# Designing a minibinder against a bacterial HPt domain-containing protein

Target: MESTELAQLFDEQTQNVSHDVEEVRKQIHEHAHRVSKHALTGSRLACGVDFLKSSQINLDQKLNQLSEKLEKIKSHLASYRA

Starting binder: MALKKLDKIIKTIEKLIEVWKKVLDELEEESKKSSKNPRSTTEHLTSYIGSMMYSNYWKRQLKVNIEKLEYIDDTLKEIRKEAKKIRK

All structures and effects on binding described here are computed predictions rather than measurements.

## Round 1

Q: The template, the best design so far, is initially the starting binder. What is expected if it takes methionine in place of Lys5, isoleucine in place of Val19 and threonine in place of Ile72?

A: Binding is likely impaired. In the binder's first helix, Met5 still lies against target Thr14, Gln15 and Ser18 but loses lysine's hydrogen bond to Gln15, while position 19 stays peripheral. In the second helix, the smaller, polar Thr72 keeps target Leu66 and Leu70 but loses Ser67. Either loss could contribute.

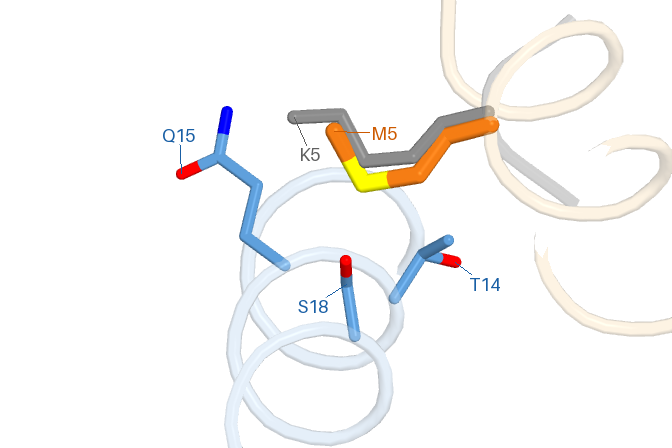
Methionine in place of Lys5 near Thr14, Gln15 and Ser18, with the old side chain gray, the new one orange and target residues blue. These views use one predicted model apiece and draw its polar contacts as dashes; the text counts only contacts that most of the models share.

## Round 2

Q: If the template acquires serine in place of Ala2, threonine in place of Ile13 and leucine in place of Ala83, which way does binding move?

A: Sharply downward, most likely. In the template, Ala2 and Ala83 both touch target Phe10, and Ile13 meets target Val21. The variant cannot be placed reliably on the target, so its contacts are unknown. Added polarity at nonpolar contacts and crowding near Phe10 are both possible causes.

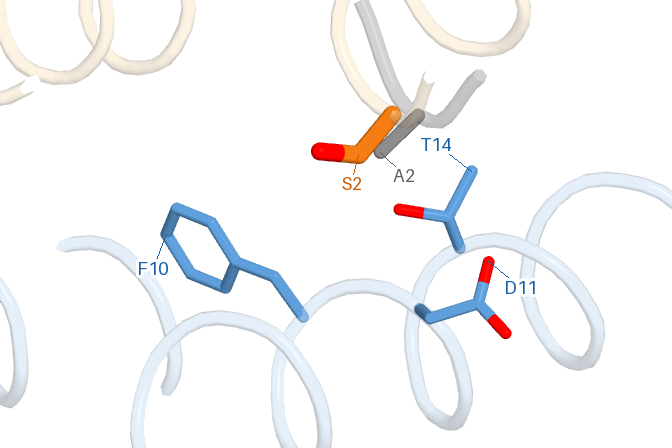
Serine in place of Ala2, with target Phe10, Asp11 and Thr14.

## Round 3

Q: Would tyrosine in place of Trp20 strengthen the binder's grip?

A: Yes, predicted binding strengthens, and this design becomes the template. Tyr20, in the first helix, keeps tryptophan's contacts with target Ile28, His31 and Ala32 and adds a hydrogen bond to His31, which binder Trp58 stops touching. The smaller ring may fit this patch better, though the contacts cannot separate shape from hydrogen bonding.

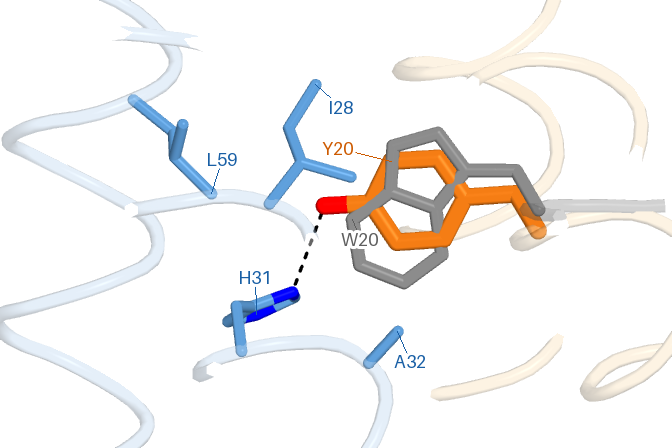
Tyrosine in place of Trp20, with target Ile28, His31, Ala32 and Leu59.

## Round 4

Q: Is arginine in place of Lys5 an upgrade?

A: No, it is a predicted sidegrade, and Lys5 stays. Lysine lies along target Thr14 and Ser18. Arginine also reaches Gln15, hydrogen-bonds to Thr14 and forms a salt bridge with Asp11. Such exposed polar contacts may only repay the cost of displacing water.

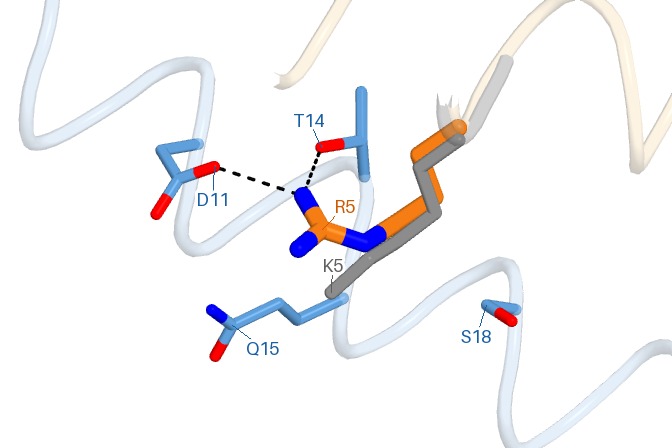
Arginine in place of Lys5, with target Asp11, Thr14, Gln15 and Ser18.

## Round 5

Q: Would a variant with lysine in place of Tyr71, lysine in place of Glu78 and valine in place of Ile79 beat the template?

A: Probably not; they would be even, so the template stands. Along the second helix, Lys71 loses tyrosine's hydrogen bond to target Glu71, and Lys78 trades a salt bridge with target Lys74 for a nearby like charge. Val79 keeps target Phe10, Ile73 and Lys74 but loses Leu70. A new hydrogen bond from binder Thr75 to target Glu71 may partly compensate.

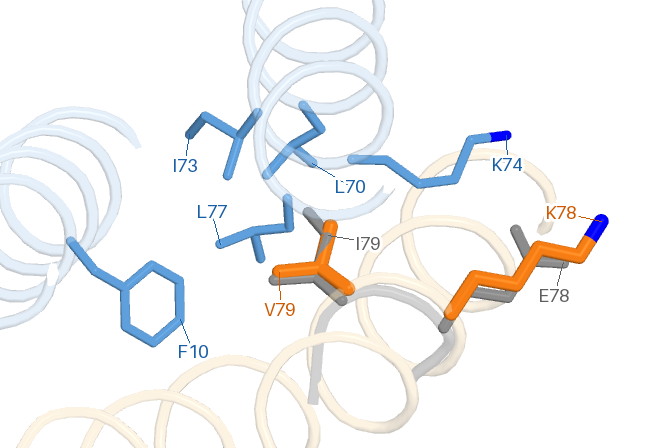
Valine in place of Ile79 and lysine in place of Glu78, with target Phe10, Leu70, Ile73, Lys74 and Leu77.

## Round 6

Q: What is the expected outcome of leucine in place of Ala2, aspartate in place of Glu26 and alanine in place of Leu69?

A: Binding is likely much impaired. Leu2 keeps target Phe10 but swaps Asp11 for Ala7. The shorter Asp26 loses the hydrogen bond to target Ser36, and Ala69 no longer reaches target Ile28. Binder Ile9, Thr12 and Tyr20 also lose contacts, suggesting that the first helix shifts, but no single edit can be blamed.

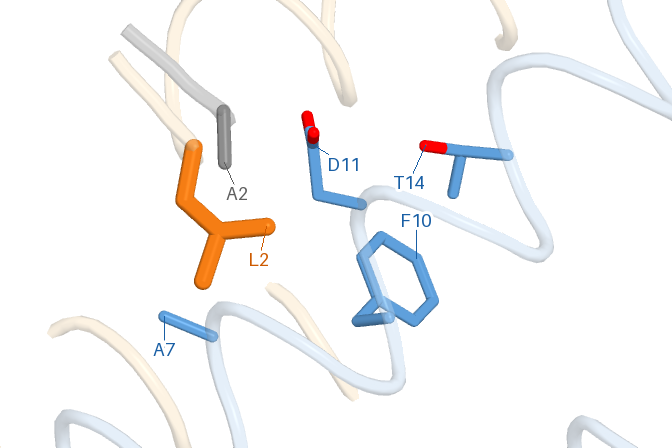
Leucine in place of Ala2, with target Ala7, Phe10, Asp11 and Thr14.

## Round 7

Q: If the template acquires isoleucine in place of Tyr54, where does binding go?

A: Probably nowhere, and Tyr54 is kept. Its ring, on the second helix, rests against target His38, which isoleucine only grazes. That contact appears to contribute little.

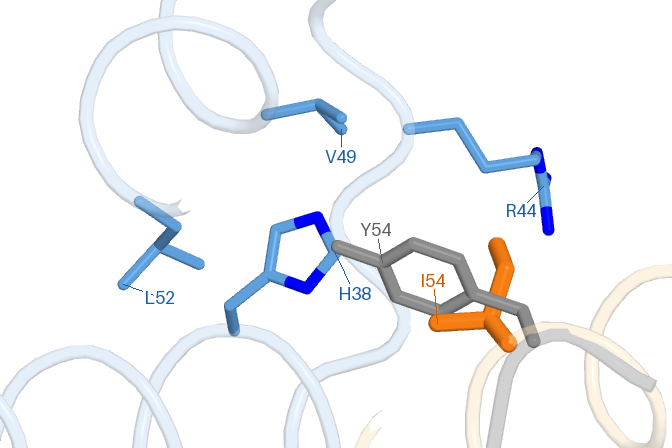
Isoleucine in place of Tyr54, with target His38, Arg44, Val49 and Leu52.

## Round 8

Q: Would phenylalanine in place of Leu27, phenylalanine in place of Leu76 and alanine in place of Ile79 tighten the grip?

A: No, the predicted grip weakens greatly. Phe27 makes fuller contact with target Val35 and Ala39, and Phe76 reaches beyond target Leu70 to Val17 and Val21. Yet binder Ile9 loses Val17, binder Ile13 loses Val21, and Ala79 gives up isoleucine's hold on target Phe10, Leu70, Ile73 and Lys74. Plausibly, Phe76 displaces its neighbors while Ala79 leaves a hollow.

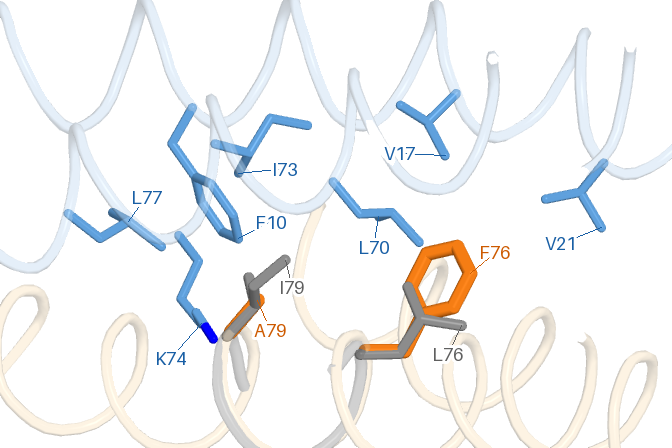
Alanine in place of Ile79 and phenylalanine in place of Leu76, with target Phe10, Val17, Val21, Leu70, Ile73 and Lys74.

## Round 9

Q: Is leucine in place of Val23 an upgrade?

A: No, the prediction is level, and Val23 remains. Leucine adds target Val35 to valine's contacts with Ala32 and Ser36, but Glu26, a turn along the first helix, loses its hydrogen bond to Ser36. The changes may cancel.

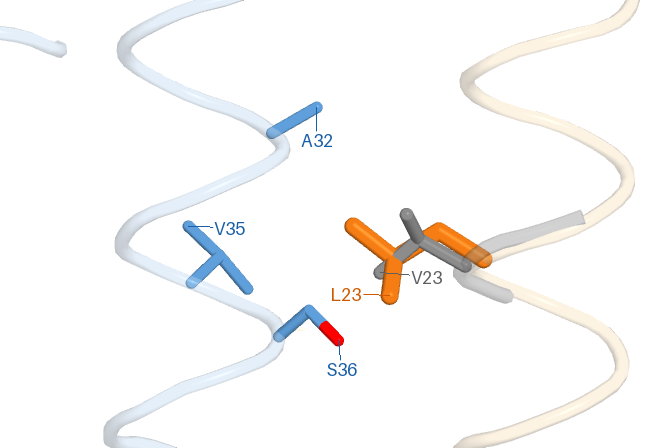
Leucine in place of Val23, with target Ala32, Val35 and Ser36.

## Round 10

Q: Would a variant with leucine in place of Ser55, leucine in place of Trp58 and phenylalanine in place of Arg87 outbind the template?

A: Most likely, yes, and it becomes the template. Leu55 brushes target Ala39, where serine had no lasting contact. Leu58 only skims target Val35 and Leu52, giving up tryptophan's closer fit there and at Gln56. At the end of the second helix, Arg87 had no stable partner, whereas Phe87 settles against target Leu6, Ala7 and Phe10. Covering that nonpolar patch is a plausible source of the gain, but the edits are not tested separately.

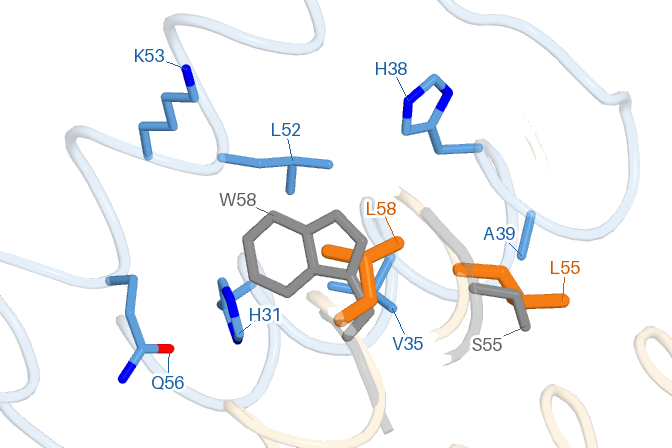
Leucine in place of both Trp58 and Ser55, with target Val35, Ala39, Leu52 and Gln56.

## Round 11

Q: What is expected from arginine in place of Lys5 on this template?

A: Binding is likely comparable, so Lys5 stays. Arginine exchanges lysine's hydrogen bond to target Gln15 for bonds to Thr14 and the Asp11 backbone, plus a salt bridge with Asp11. As in round 4, extra polar contacts bring no predicted benefit.

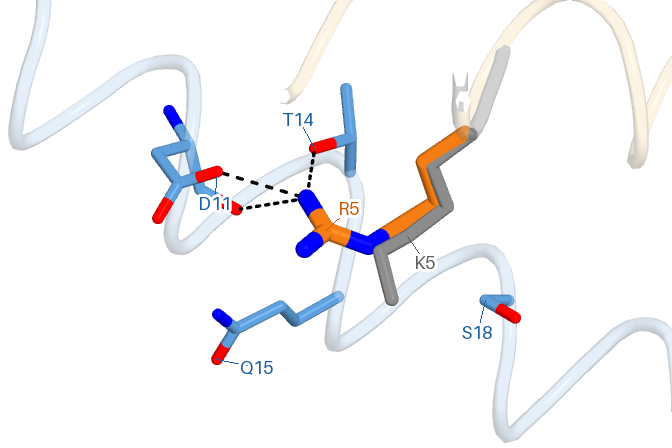
Arginine in place of Lys5, beside target Asp11, Thr14, Gln15 and Ser18.

## Round 12

Q: If the template acquires isoleucine in place of Glu82, which way does binding move?

A: It probably stays flat, and Glu82 is retained. Late in the second helix, isoleucine keeps target Leu77 and adds Ala78 but forfeits the salt bridge with Arg81. Binder Lys85 also no longer sits close to that like-charged arginine. Gains and losses seem to balance.

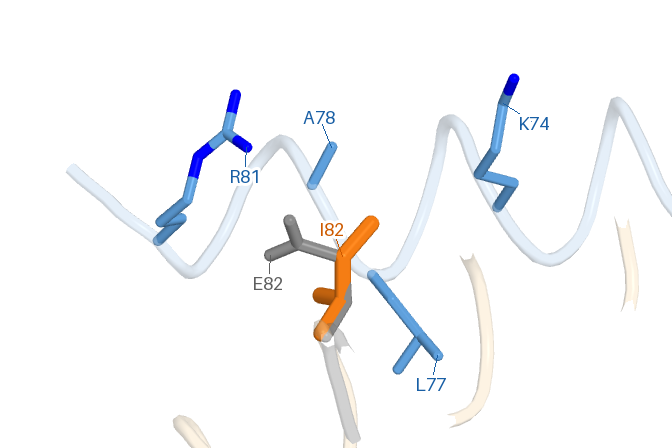
Isoleucine in place of Glu82, with target Lys74, Leu77, Ala78 and Arg81.

## Round 13

Q: Would aspartate in place of Ser51 strengthen the grip?

A: No, predicted binding stays roughly where it was, and Ser51 remains. This second-helix serine hydrogen-bonds to Arg44 in a target loop, and aspartate makes the link a salt bridge. The charges match, but pairing with a probably exposed, mobile arginine may be worth little.

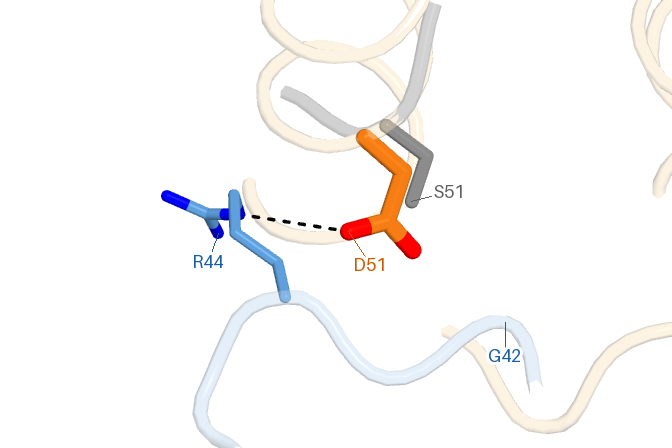
Aspartate in place of Ser51, with target Gly42 and Arg44.

## Round 14

Q: Is glycine in place of Gln61 an upgrade?

A: No, it is an expected sidegrade and is not adopted. Midway along the second helix, glutamine touches and hydrogen-bonds to target Gln56. Glycine manages a backbone hydrogen bond instead, while binder Tyr57 picks up target Lys53 and binder Asn65 picks up target Leu63. The side chain appears dispensable.

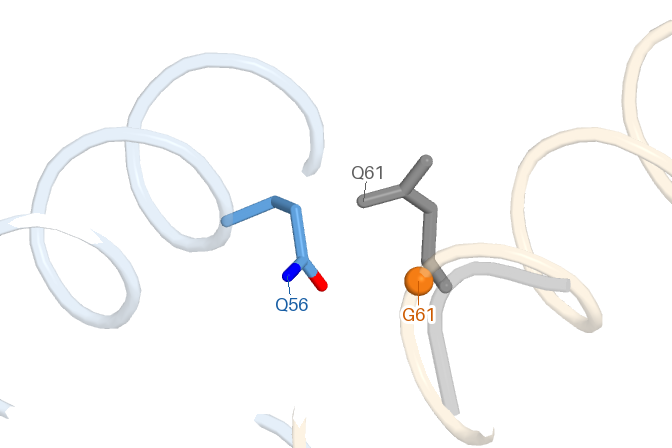
Glycine in place of Gln61, with target Gln56.

## Round 15

Q: Would a variant with aspartate in place of Ser51, isoleucine in place of Glu82 and glycine in place of Ala83 beat the template?

A: Probably not; they would tie, leaving the template unchanged. Asp51 again pairs with target Arg44, and Ile82 again trades target Arg81 for Ala78. Gly83 loses alanine's contact with target Phe10, perhaps tolerably because binder Ile79 and Phe87 also cover that ring.

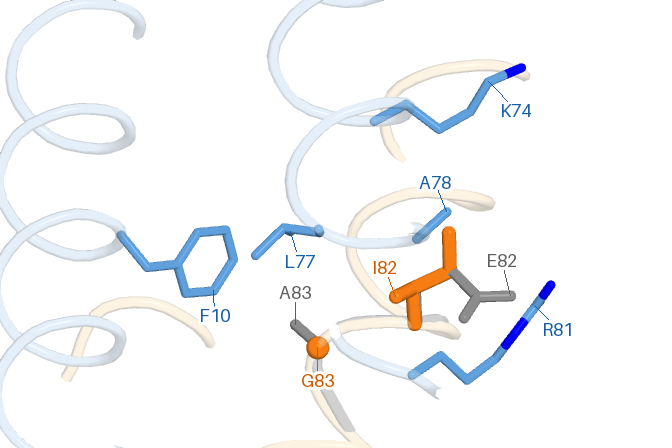
Isoleucine in place of Glu82 and glycine in place of Ala83, with target Phe10, Leu77, Ala78 and Arg81.

## Round 16

Q: What is the expected outcome of phenylalanine in place of Tyr20, glycine in place of Gln61 and serine in place of Asn65?

A: Binding is likely comparable, and the template stands. Phe20 loses the hydrogen bond to target His31 but keeps the ring contacts and adds Leu59. Gly61 bonds to target Gln56 through its backbone. Ser65 keeps asparagine's bond to Gln56 and adds one to target Asp60, which loses its salt bridge with binder Lys68. This suggests that ring size matters more than the hydroxyl at position 20, although the other edits could mask a cost.

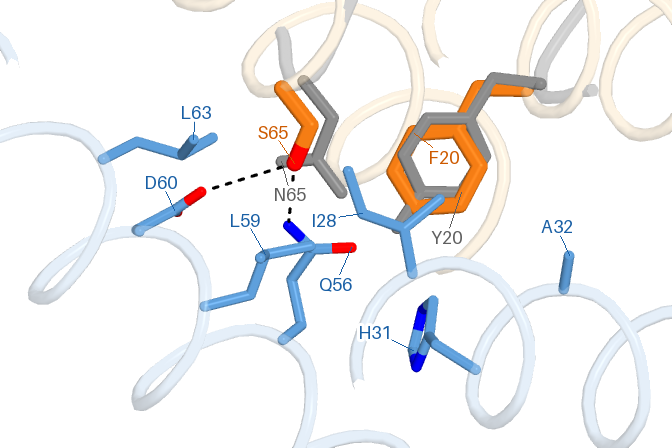
Phenylalanine in place of Tyr20 and serine in place of Asn65, with target Ile28, His31, Gln56, Leu59 and Asp60.

## Round 17

Q: If the template acquires arginine in place of Lys5, isoleucine in place of Gly50 and glycine in place of Gln61, where does binding go?

A: Probably nowhere, so none is carried forward. Arg5 again exchanges the bond to target Gln15 for links to Asp11 and Thr14. Position 50, in the second helix, finds no lasting partner as either residue. Gly61 now only grazes target Gln56, further suggesting that this hydrogen bond is optional.

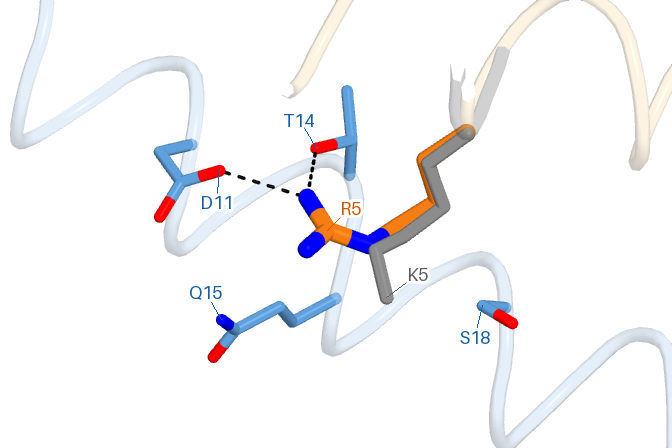
Arginine in place of Lys5, near target Asp11, Thr14, Gln15 and Ser18.

## The best design

The round 10 design, carrying Tyr20, Leu55, Leu58 and Phe87, is the best overall. Its modelled interface is confident, and it is predicted to bind far better than the starting binder.

Final binder: MALKKLDKIIKTIEKLIEVYKKVLDELEEESKKSSKNPRSTTEHLTSYIGSMMYLNYLKRQLKVNIEKLEYIDDTLKEIRKEAKKIFK

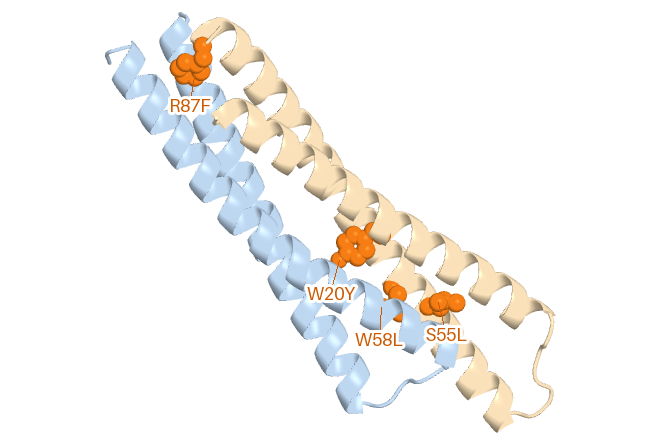
The final complex, with the target pale blue, the binder pale orange and side chains that differ from the start as orange spheres.

## What this target wants

The predictions favor two helices presenting well-sized nonpolar side chains. On the binder's first helix, Ile9 and Ile13 cover target Val21, while position 20 favors tyrosine over tryptophan against target Ile28, His31 and Ala32, with phenylalanine apparently tolerated. On the second, aliphatic Leu69 meets target Ile28, and Ile72, Leu76 and Ile79 surround target Leu70. Phe87 covers target Leu6, Ala7 and Phe10, though it shares credit with Leu55 and Leu58.

The predictions are more permissive at binder positions 51, 54, 61 and 82, and new salt bridges from positions 5 and 51 bring no clear gain. They disfavor combinations that shrink Leu69 or Ile79 to alanine, put threonine at 13 or 72, replace Ala2, or add bulk at 76 or 83. Each of those edits comes with others, so these cautions apply most firmly to the combinations tried.